# Minibinder variants against ribosomal protein bS6

The binder covers a largely hydrophobic face of the β-sheet of small ribosomal subunit protein bS6, along with a neighbouring loop and a helical stretch toward the C-terminus. Charged side chains border this surface. The 72-residue binder meets it with helices 1 and 3.

Target sequence: MRHYEVVFIVHPDQSEQVPAMVERYQTLVTGQGGAVHRLEDWGRRQLAYPIQKLVKAHYVCMNIECGQATLDELEHSFRYNDAVLRHLVIKTKKAQTSPSIMMKSVEREEARKASTEASAPAQAQ

Starting binder sequence: GEDVVLLAMYDLAMNLEEAVLKGELEPDEFARRMRSFVRKNRRRIASAEKKEAAQLILDFIEEFAEREKRKQ

Predicted structure:
């Protein structure tokens, strides 16, 4: 068993499918005796480097503990999911459970948006 | 804006890794480009937390590049 940080990015038109993808990937990891120690949805963000004219993608970060066979199956699932544009798997030294730098930035942005919306009437539809 | 340098590093690593796997980029060039990125942005990744994140990505890059060179 080793610790990994897995970042994958999803086509922006498929953002609605991200919760289902995450659920499948979590089940794949835990179903083979692994663990998901941290799961962060970074949301739709501007790509620093466009992919085929796409300028945004939906980012997800999973910090997992699993064996090599589970990792191989997870990477295979990314490659055969047309909605997943890219992924990156980085070895880490220990379980990561505290919010990442990126998630802290996301959380600050969401807090600012919530404060602004609380100051204005809600907009239905 | 917010700390976009780490996001850019993730994006660059993902794109260059894909290029190596497709045979469009040499593994040593991948490592060189990623080291250059960190050097050019060293002031923007100066905090201990950001340095650690950057180093984990660089360690992956070196390991990945060595594995791909052995296949060639």
């Amino acid at each position: 068993m080793r610790h990994y940080e897995v970042v994958f990015i999803v086509h922006p038109d498929q953002s609605e499918q991200v919760p289902a993808m995450v659920e499948r990937y979590q089940t794949l990891v835990t179903g083979q005796g692994g663990a998901v120690h941290r799961l962060e949805d970074w949301g739709r963000r501007q790509l620093a480097y466009p992919i085929q004219k796409l300028v945004k993608a939906h980012y997800v970060c999973m910090n997992i503990e699993c064996g090599q066979a589970t990792l191989d199956e997870l990477e295979h699932s990314f490659r055969y999911n047309d909605a997943v544009l890219r992924h990156l798997v980085i070895k880490t030294k220990k379980a990561q459970t505290s919010p990442s730098i990126m998630m802290k930035s996301v959380e600050r942005e969401e807090a600012r948006k919530a404060s602004t919306e609380a100051s204005a009437p809600a907009q239905a539809q | 804006g917010e700390d976009v340098v780490l996001l850019a590093m993730y994006d660059l690593a993902m794109n260059l890794e894909e290029a190596v796997l497709k045979g469009e980029l040499e593994p040593d060039e991948f490592a060189r480009r990623m080291r250059s990125f960190v050097r050019k942005n060293r002031r923007r990744i100066a905090s201990a937390e950001k340095k650690e994140a950057a180093q984990l990505i660089l360690d992956f890059i070196e390991e990945f590049a060595e594995r791909e060179k052995r296949k060639q």

All structures and binding changes here come from computational predictions of each complex, and none is measured. Substitutions are always in the binder, and each mutant is compared with its parent, the best design up to that point.

## 1. Leu7Tyr and Asp11Met

Once Leu7Tyr and Asp11Met are introduced, predicted binding becomes much weaker. On helix 1, Tyr7 keeps leucine's contacts with target Arg45, Tyr59 and Met102 and adds a hydrogen bond to the Gln46 backbone. Met11 lies against target Leu47 and Ile51, giving up aspartate's contact with Tyr49 and its hydrogen bonds to Tyr59 and the Ala48 backbone. Two larger side chains a turn apart may fit poorly together, but neither can be blamed alone. The starting design remains the parent.

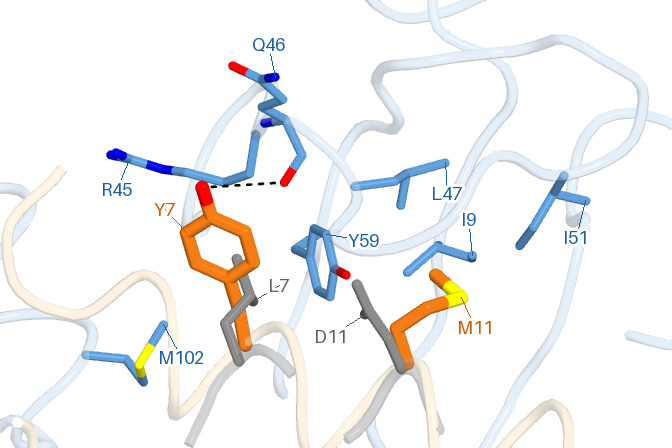
Asp11Met and Leu7Tyr, with old side chains in gray, new ones in orange and target residues, including Arg45, Gln46, Leu47 and Tyr59, in blue. Each close-up shows one of several predicted models, with close polar atoms joined by dashes; some don't hold up in repeat predictions, and the text doesn't count them.

## 2. Ala8Leu and Ile57Leu

After Ala8Leu and Ile57Leu, the binder is expected to bind more loosely. Both original residues only graze the target. Leu8 on helix 1 now rests against target Ala48, and Leu57 on helix 3 against target Leu88 and Ile90. The added contact does not explain the loss, and the pair is dropped.

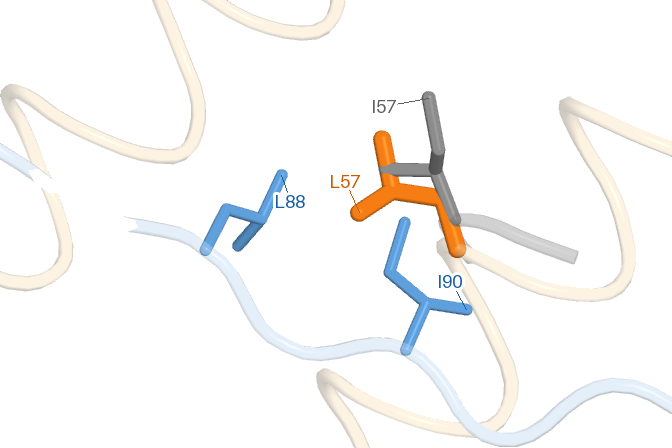
Ile57Leu beside target Leu88 and Ile90.

## 3. Lys50Ile

Lys50Ile gives a predicted affinity gain. On helix 3, lysine lies against target Ile101, whereas isoleucine only brushes it. Elsewhere, binder Asp3 gains contact with target Met102 and a hydrogen bond to Ser105. Removing a charge beside a hydrophobic residue may help this target helix settle against the binder. This mutant becomes the parent.

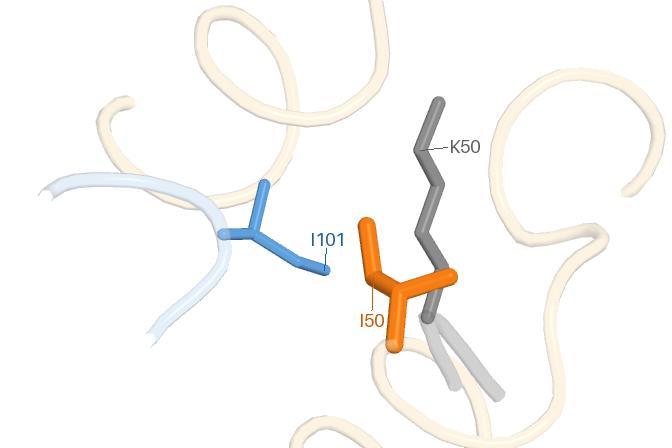
Lys50Ile beside target Ile101.

## 4. Asp11Leu and Phe60Thr

After Asp11Leu and Phe60Thr, the computed affinity is higher. Leu11 trades aspartate's hydrogen bonds for nonpolar contact along the target loop, at Leu47, Ala48, Tyr49 and Ile51. On helix 3, Phe60 leans on target Leu88, while Thr60 meets target Ile90 and hydrogen-bonds to the Lys91 backbone. The gain could come from no longer burying a charge at position 11, from a better fit at 60, or from both. Both substitutions are carried forward.

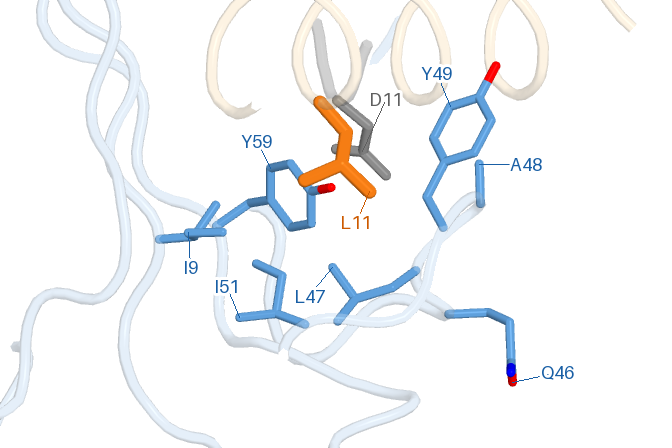
Asp11Leu with target Leu47, Ala48, Tyr49, Ile51 and Tyr59.

## 5. Leu12Met and Thr60Tyr

With Leu12Met and Thr60Tyr in place, the design becomes a far weaker binder in the prediction. On helix 1, position 12 exchanges its packing against target Tyr49 for a backbone hydrogen bond to it. Tyr60 covers target Leu88 and Ile90 but loses threonine's bond to the Lys91 backbone. An aromatic ring may be too bulky beside this strand, though Met12 could also contribute. Neither is kept.

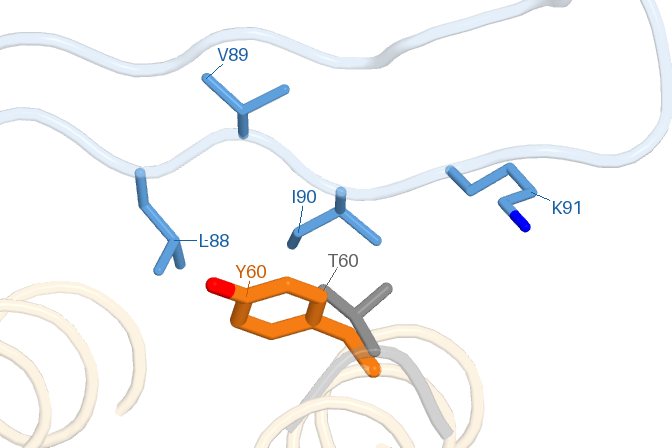
Thr60Tyr along target Leu88, Val89, Ile90 and Lys91.

## 6. Asp3Phe and Glu17Ile

After Asp3Phe and Glu17Ile, the binder is predicted to hold much more loosely. Early in helix 1, Phe3 extends its reach to target Arg45 and Val106 but loses the hydrogen bond to Ser105. Farther along, Ile17 removes a negative charge near target Glu75 and scarcely reaches Leu88. Either site may prefer a polar residue, but their effects cannot be separated. The parent stays.

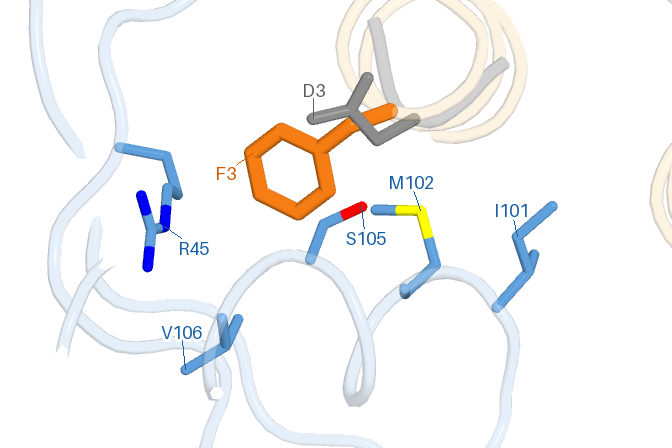
Asp3Phe among target Arg45, Met102, Ser105 and Val106.

## 7. Phe30Ala and Ile50Leu

The Phe30Ala and Ile50Leu mutant shows a gain in predicted affinity. Position 30, on helix 2, has no lasting target contact with either side chain. Leu50 sits against target Ile101, as Ile50 does in the current parent. Binder Leu56 shifts from target Lys93 to Ile90, and binder Leu11 loses target Ile51. A subtle repositioning of the helices may be responsible, and both substitutions pass into the new parent.

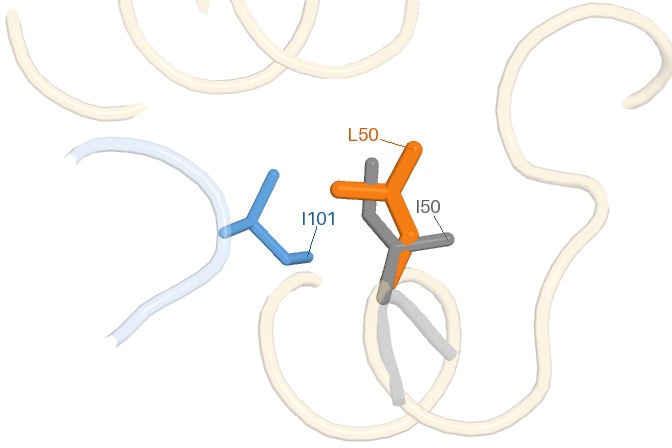
Ile50Leu next to target Ile101.

## 8. Ala13Leu

After Ala13Leu, the modelled affinity is about the same. This helix 1 alanine already touches target Leu88, and leucine adds Ile90, while binder Glu49 loses its salt bridge to target Lys104. The site appears to have room for more bulk without rewarding it. Ala13 is retained.

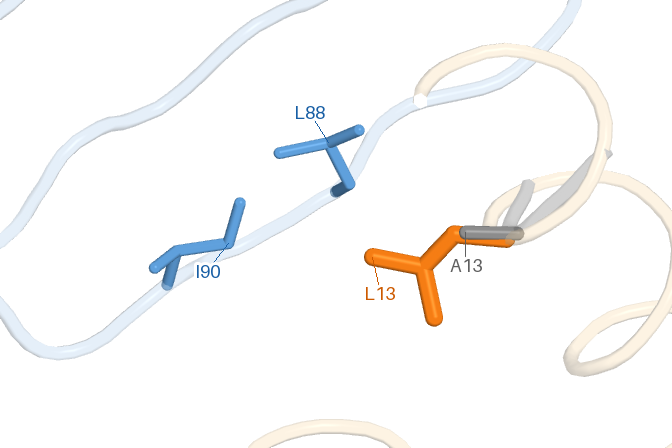
Ala13Leu with target Leu88 and Ile90.

## 9. Tyr10His

Once Tyr10His is introduced, predicted binding is neither clearly tighter nor weaker. In the middle of helix 1, histidine keeps contact with target Val7 and Trp42 but loses Ile90 and the hydrogen bond to Glu5. This suggests that the bond adds little as long as a ring covers the sheet. The parent keeps Tyr10.

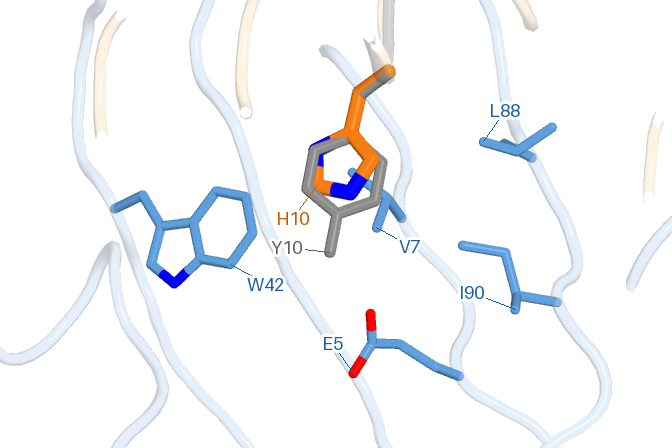
Tyr10His among target Glu5, Val7, Trp42 and Ile90.

## 10. Asp3Glu and Leu11Gln

After Asp3Glu and Leu11Gln, the binder is expected to bind much as before. Glu3 stays against target Met102 and Ser105 without aspartate's hydrogen bond. Gln11 retains leucine's contact with target Leu47 and Tyr49 and hydrogen-bonds to the backbone of Ala48 and Tyr49, which may offset the cost of burying its amide. Neither is adopted.

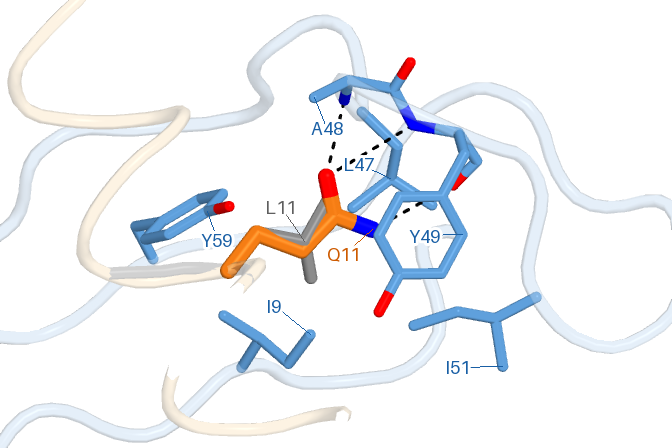
Leu11Gln beside target Leu47, Ala48 and Tyr49.

## 11. Glu18Lys and Leu21Ile

Glu18Lys with Leu21Ile leaves predicted affinity roughly level. Late in helix 1, Lys18 lies against target Arg86 as glutamate does, despite bringing like charges together. Ile21 loses leucine's faint contact with target Arg79. Solvent may screen the charges at this edge of the interface. The parent is unchanged.

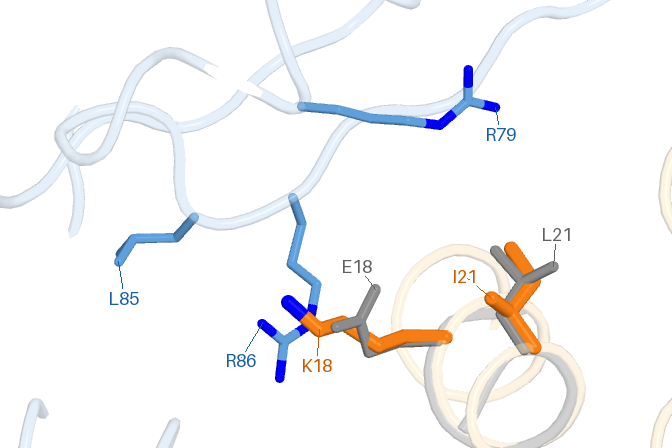
Glu18Lys and Leu21Ile with target Arg79, Leu85 and Arg86.

## 12. Glu17Val

After Glu17Val, the computed affinity is essentially unchanged, and Glu17 stays. Glutamate skims target His87 and Leu88, and valine only Leu88. Tolerance of a branched nonpolar residue here hints that Asp3Phe drives the loss in mutant 6, although valine is an imperfect stand-in for isoleucine.

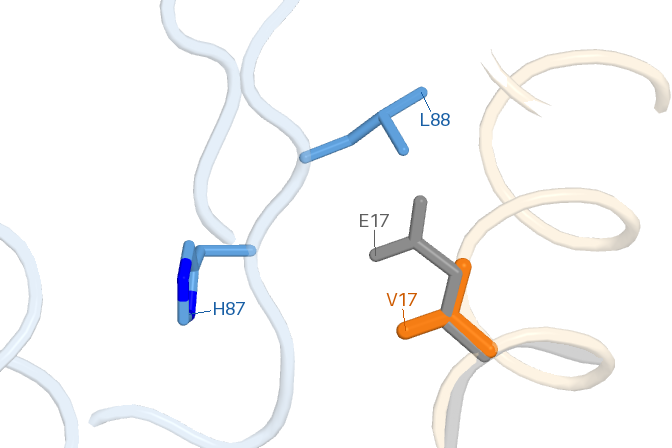
Glu17Val near target His87 and Leu88.

## 13. Asp3Glu and Arg44Lys

With Asp3Glu and Arg44Lys introduced, modelled binding is about as tight as the parent's. Glu3 again touches target Met102 and Ser105 without the hydrogen bond, which therefore seems dispensable. On helix 2, neither Arg44 nor Lys44 consistently reaches the target. The pair is set aside.

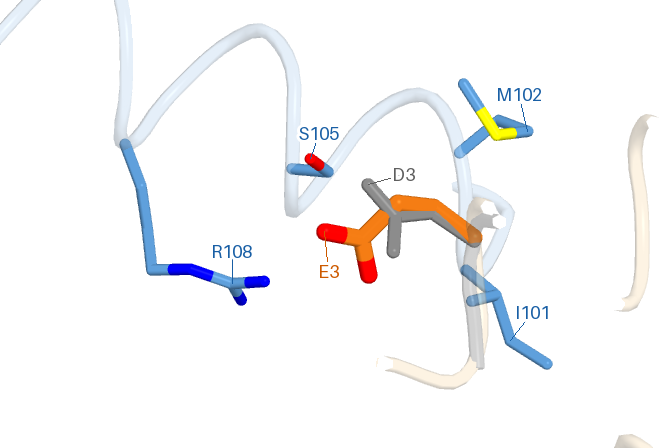
Asp3Glu with target Ile101, Met102, Ser105 and Arg108.

## 14. Leu7Lys

After Leu7Lys, the binder is predicted to hold about as well as before. Lysine loses target Trp42, keeps Arg45, Tyr59 and Met102, and hydrogen-bonds to the Gln46 backbone. Its long hydrocarbon stem probably replaces much of leucine's surface. Leu7 remains in the parent.

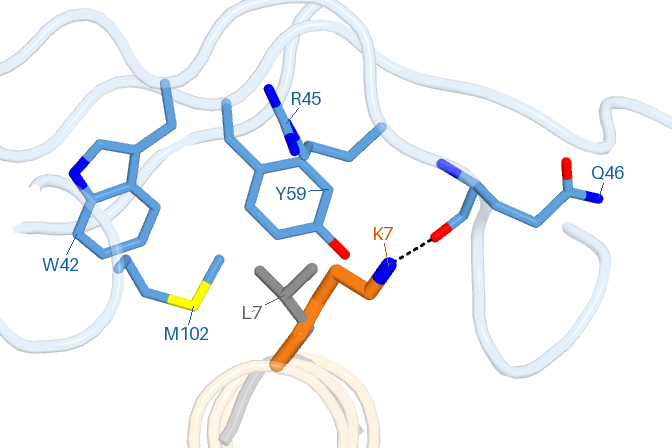
Leu7Lys among target Trp42, Arg45, Gln46, Tyr59 and Met102.

## 15. Asp3Glu and Val38Ile

The Asp3Glu and Val38Ile mutant is near parity in predicted affinity. Glu3 behaves as in mutant 13, and position 38 on helix 2 makes no persistent target contact with either residue. The binder seems to accommodate the extra carbon, but neither substitution is carried forward.

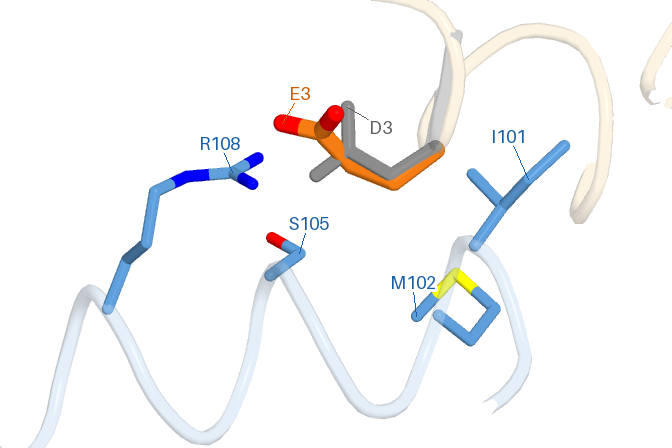
Asp3Glu beside target Met102 and Ser105.

## 16. Val5Ile and Leu11Gln

After Val5Ile and Leu11Gln, the expected affinity is much the same. Position 5 on helix 1 stays out of the interface. Gln11 again bonds to the target loop's backbone, and the salt bridge between binder Glu49 and target Lys104 disappears at no evident net cost. The parent stands.

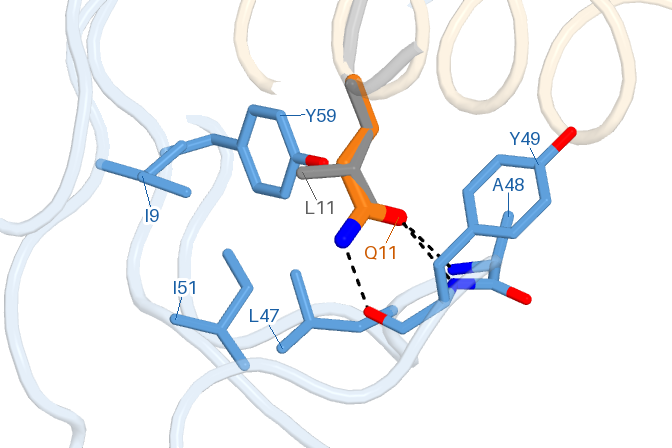
Leu11Gln with target Leu47, Ala48, Tyr49 and Tyr59.

## 17. Leu11Gln and Glu17Gln

Once Leu11Gln and Glu17Gln are introduced, computed binding hardly moves. Gln11 repeats its hydrogen bonds to the backbone of target Ala48 and Tyr49. Gln17, like glutamate, only grazes target His87 and Leu88, so charge there appears unimportant. Neither is kept.

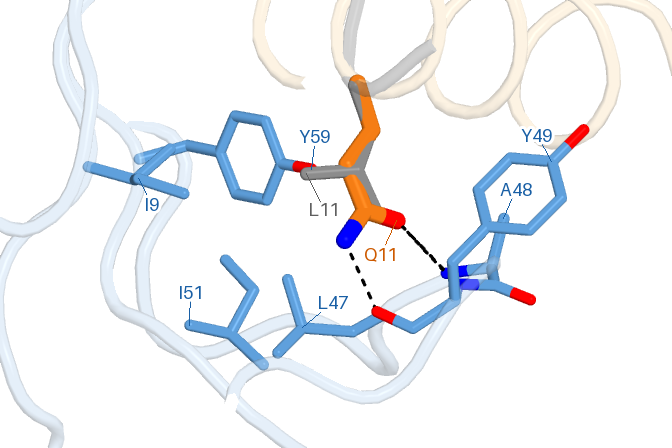
Leu11Gln amid target Ile9, Ala48, Tyr49 and Ile51.

## 18. Leu7Ala and Glu49Ile

After Leu7Ala and Glu49Ile, the binder is expected to bind about as before. Ala7 loses target Trp42, Arg45 and Tyr59, keeping only Met102. On helix 3, Ile49 stays against target Ile101 but gives up the salt bridge to Lys104. New contacts may compensate: binder Asp3 forms a salt bridge with target Arg45, and binder Leu6 meets target Met102. The parent is retained.

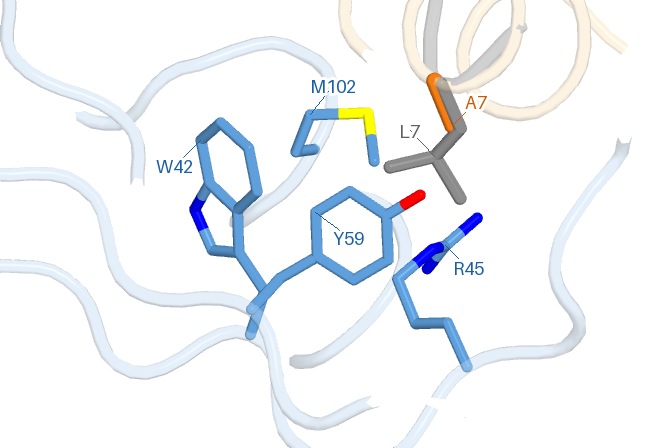
Leu7Ala with target Trp42, Arg45, Tyr59 and Met102.

## What the target wants from a binder

The best design overall is mutant 7, which differs from the start by Asp11Leu, Phe30Ala, Lys50Leu and Phe60Thr. Its predicted binding is far better than the starting design's, and its interface is modelled with confidence.

Final binder sequence: GEDVVLLAMYLLAMNLEEAVLKGELEPDEAARRMRSFVRKNRRRIASAELKEAAQLILDTIEEFAEREKRKQ

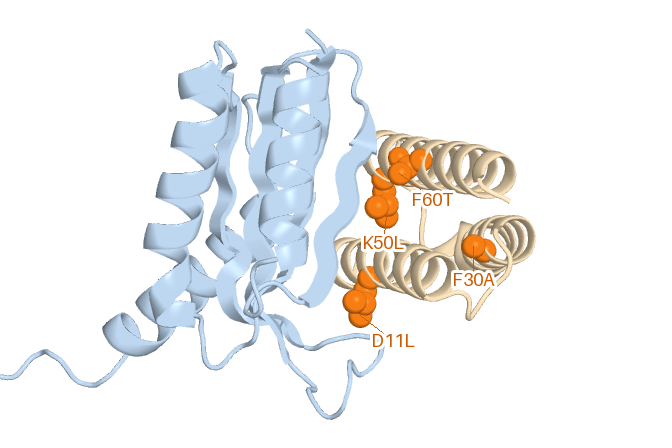
The final complex, with the target in pale blue, the binder in pale orange and side chains that differ from the start as orange spheres.

The predictions favor a mostly nonpolar face on helix 1. Binder Tyr10, Ala13 and Met14 cover the sheet around target Val7, Ile9, Trp42 and Leu88, with histidine accepted at 10 and leucine at 13. Binder Leu6 and Leu7 meet target Ile101 and Met102, and position 7 also tolerates lysine or, in a paired mutant, alanine. Against the target loop, position 11 does about equally well with leucine or glutamine, both uncharged. Leu6, Met14 and Asn15, which hydrogen-bonds to target Arg86, are never varied, so their roles rest on contacts alone.

On helix 3, the favored designs place an aliphatic residue at 50 beside target Ile101, Leu56 against target Ile90, and a small threonine at 60. Around the rim, either acidic residue serves at position 3, and the charges at 17, 18 and 49 appear flexible.

The predictions argue against aromatic residues at 3, 7 and 60, and against Leu8 combined with Leu57, although each warning comes from paired substitutions. Across the series, adding bulk or contacts does not reliably improve predicted binding.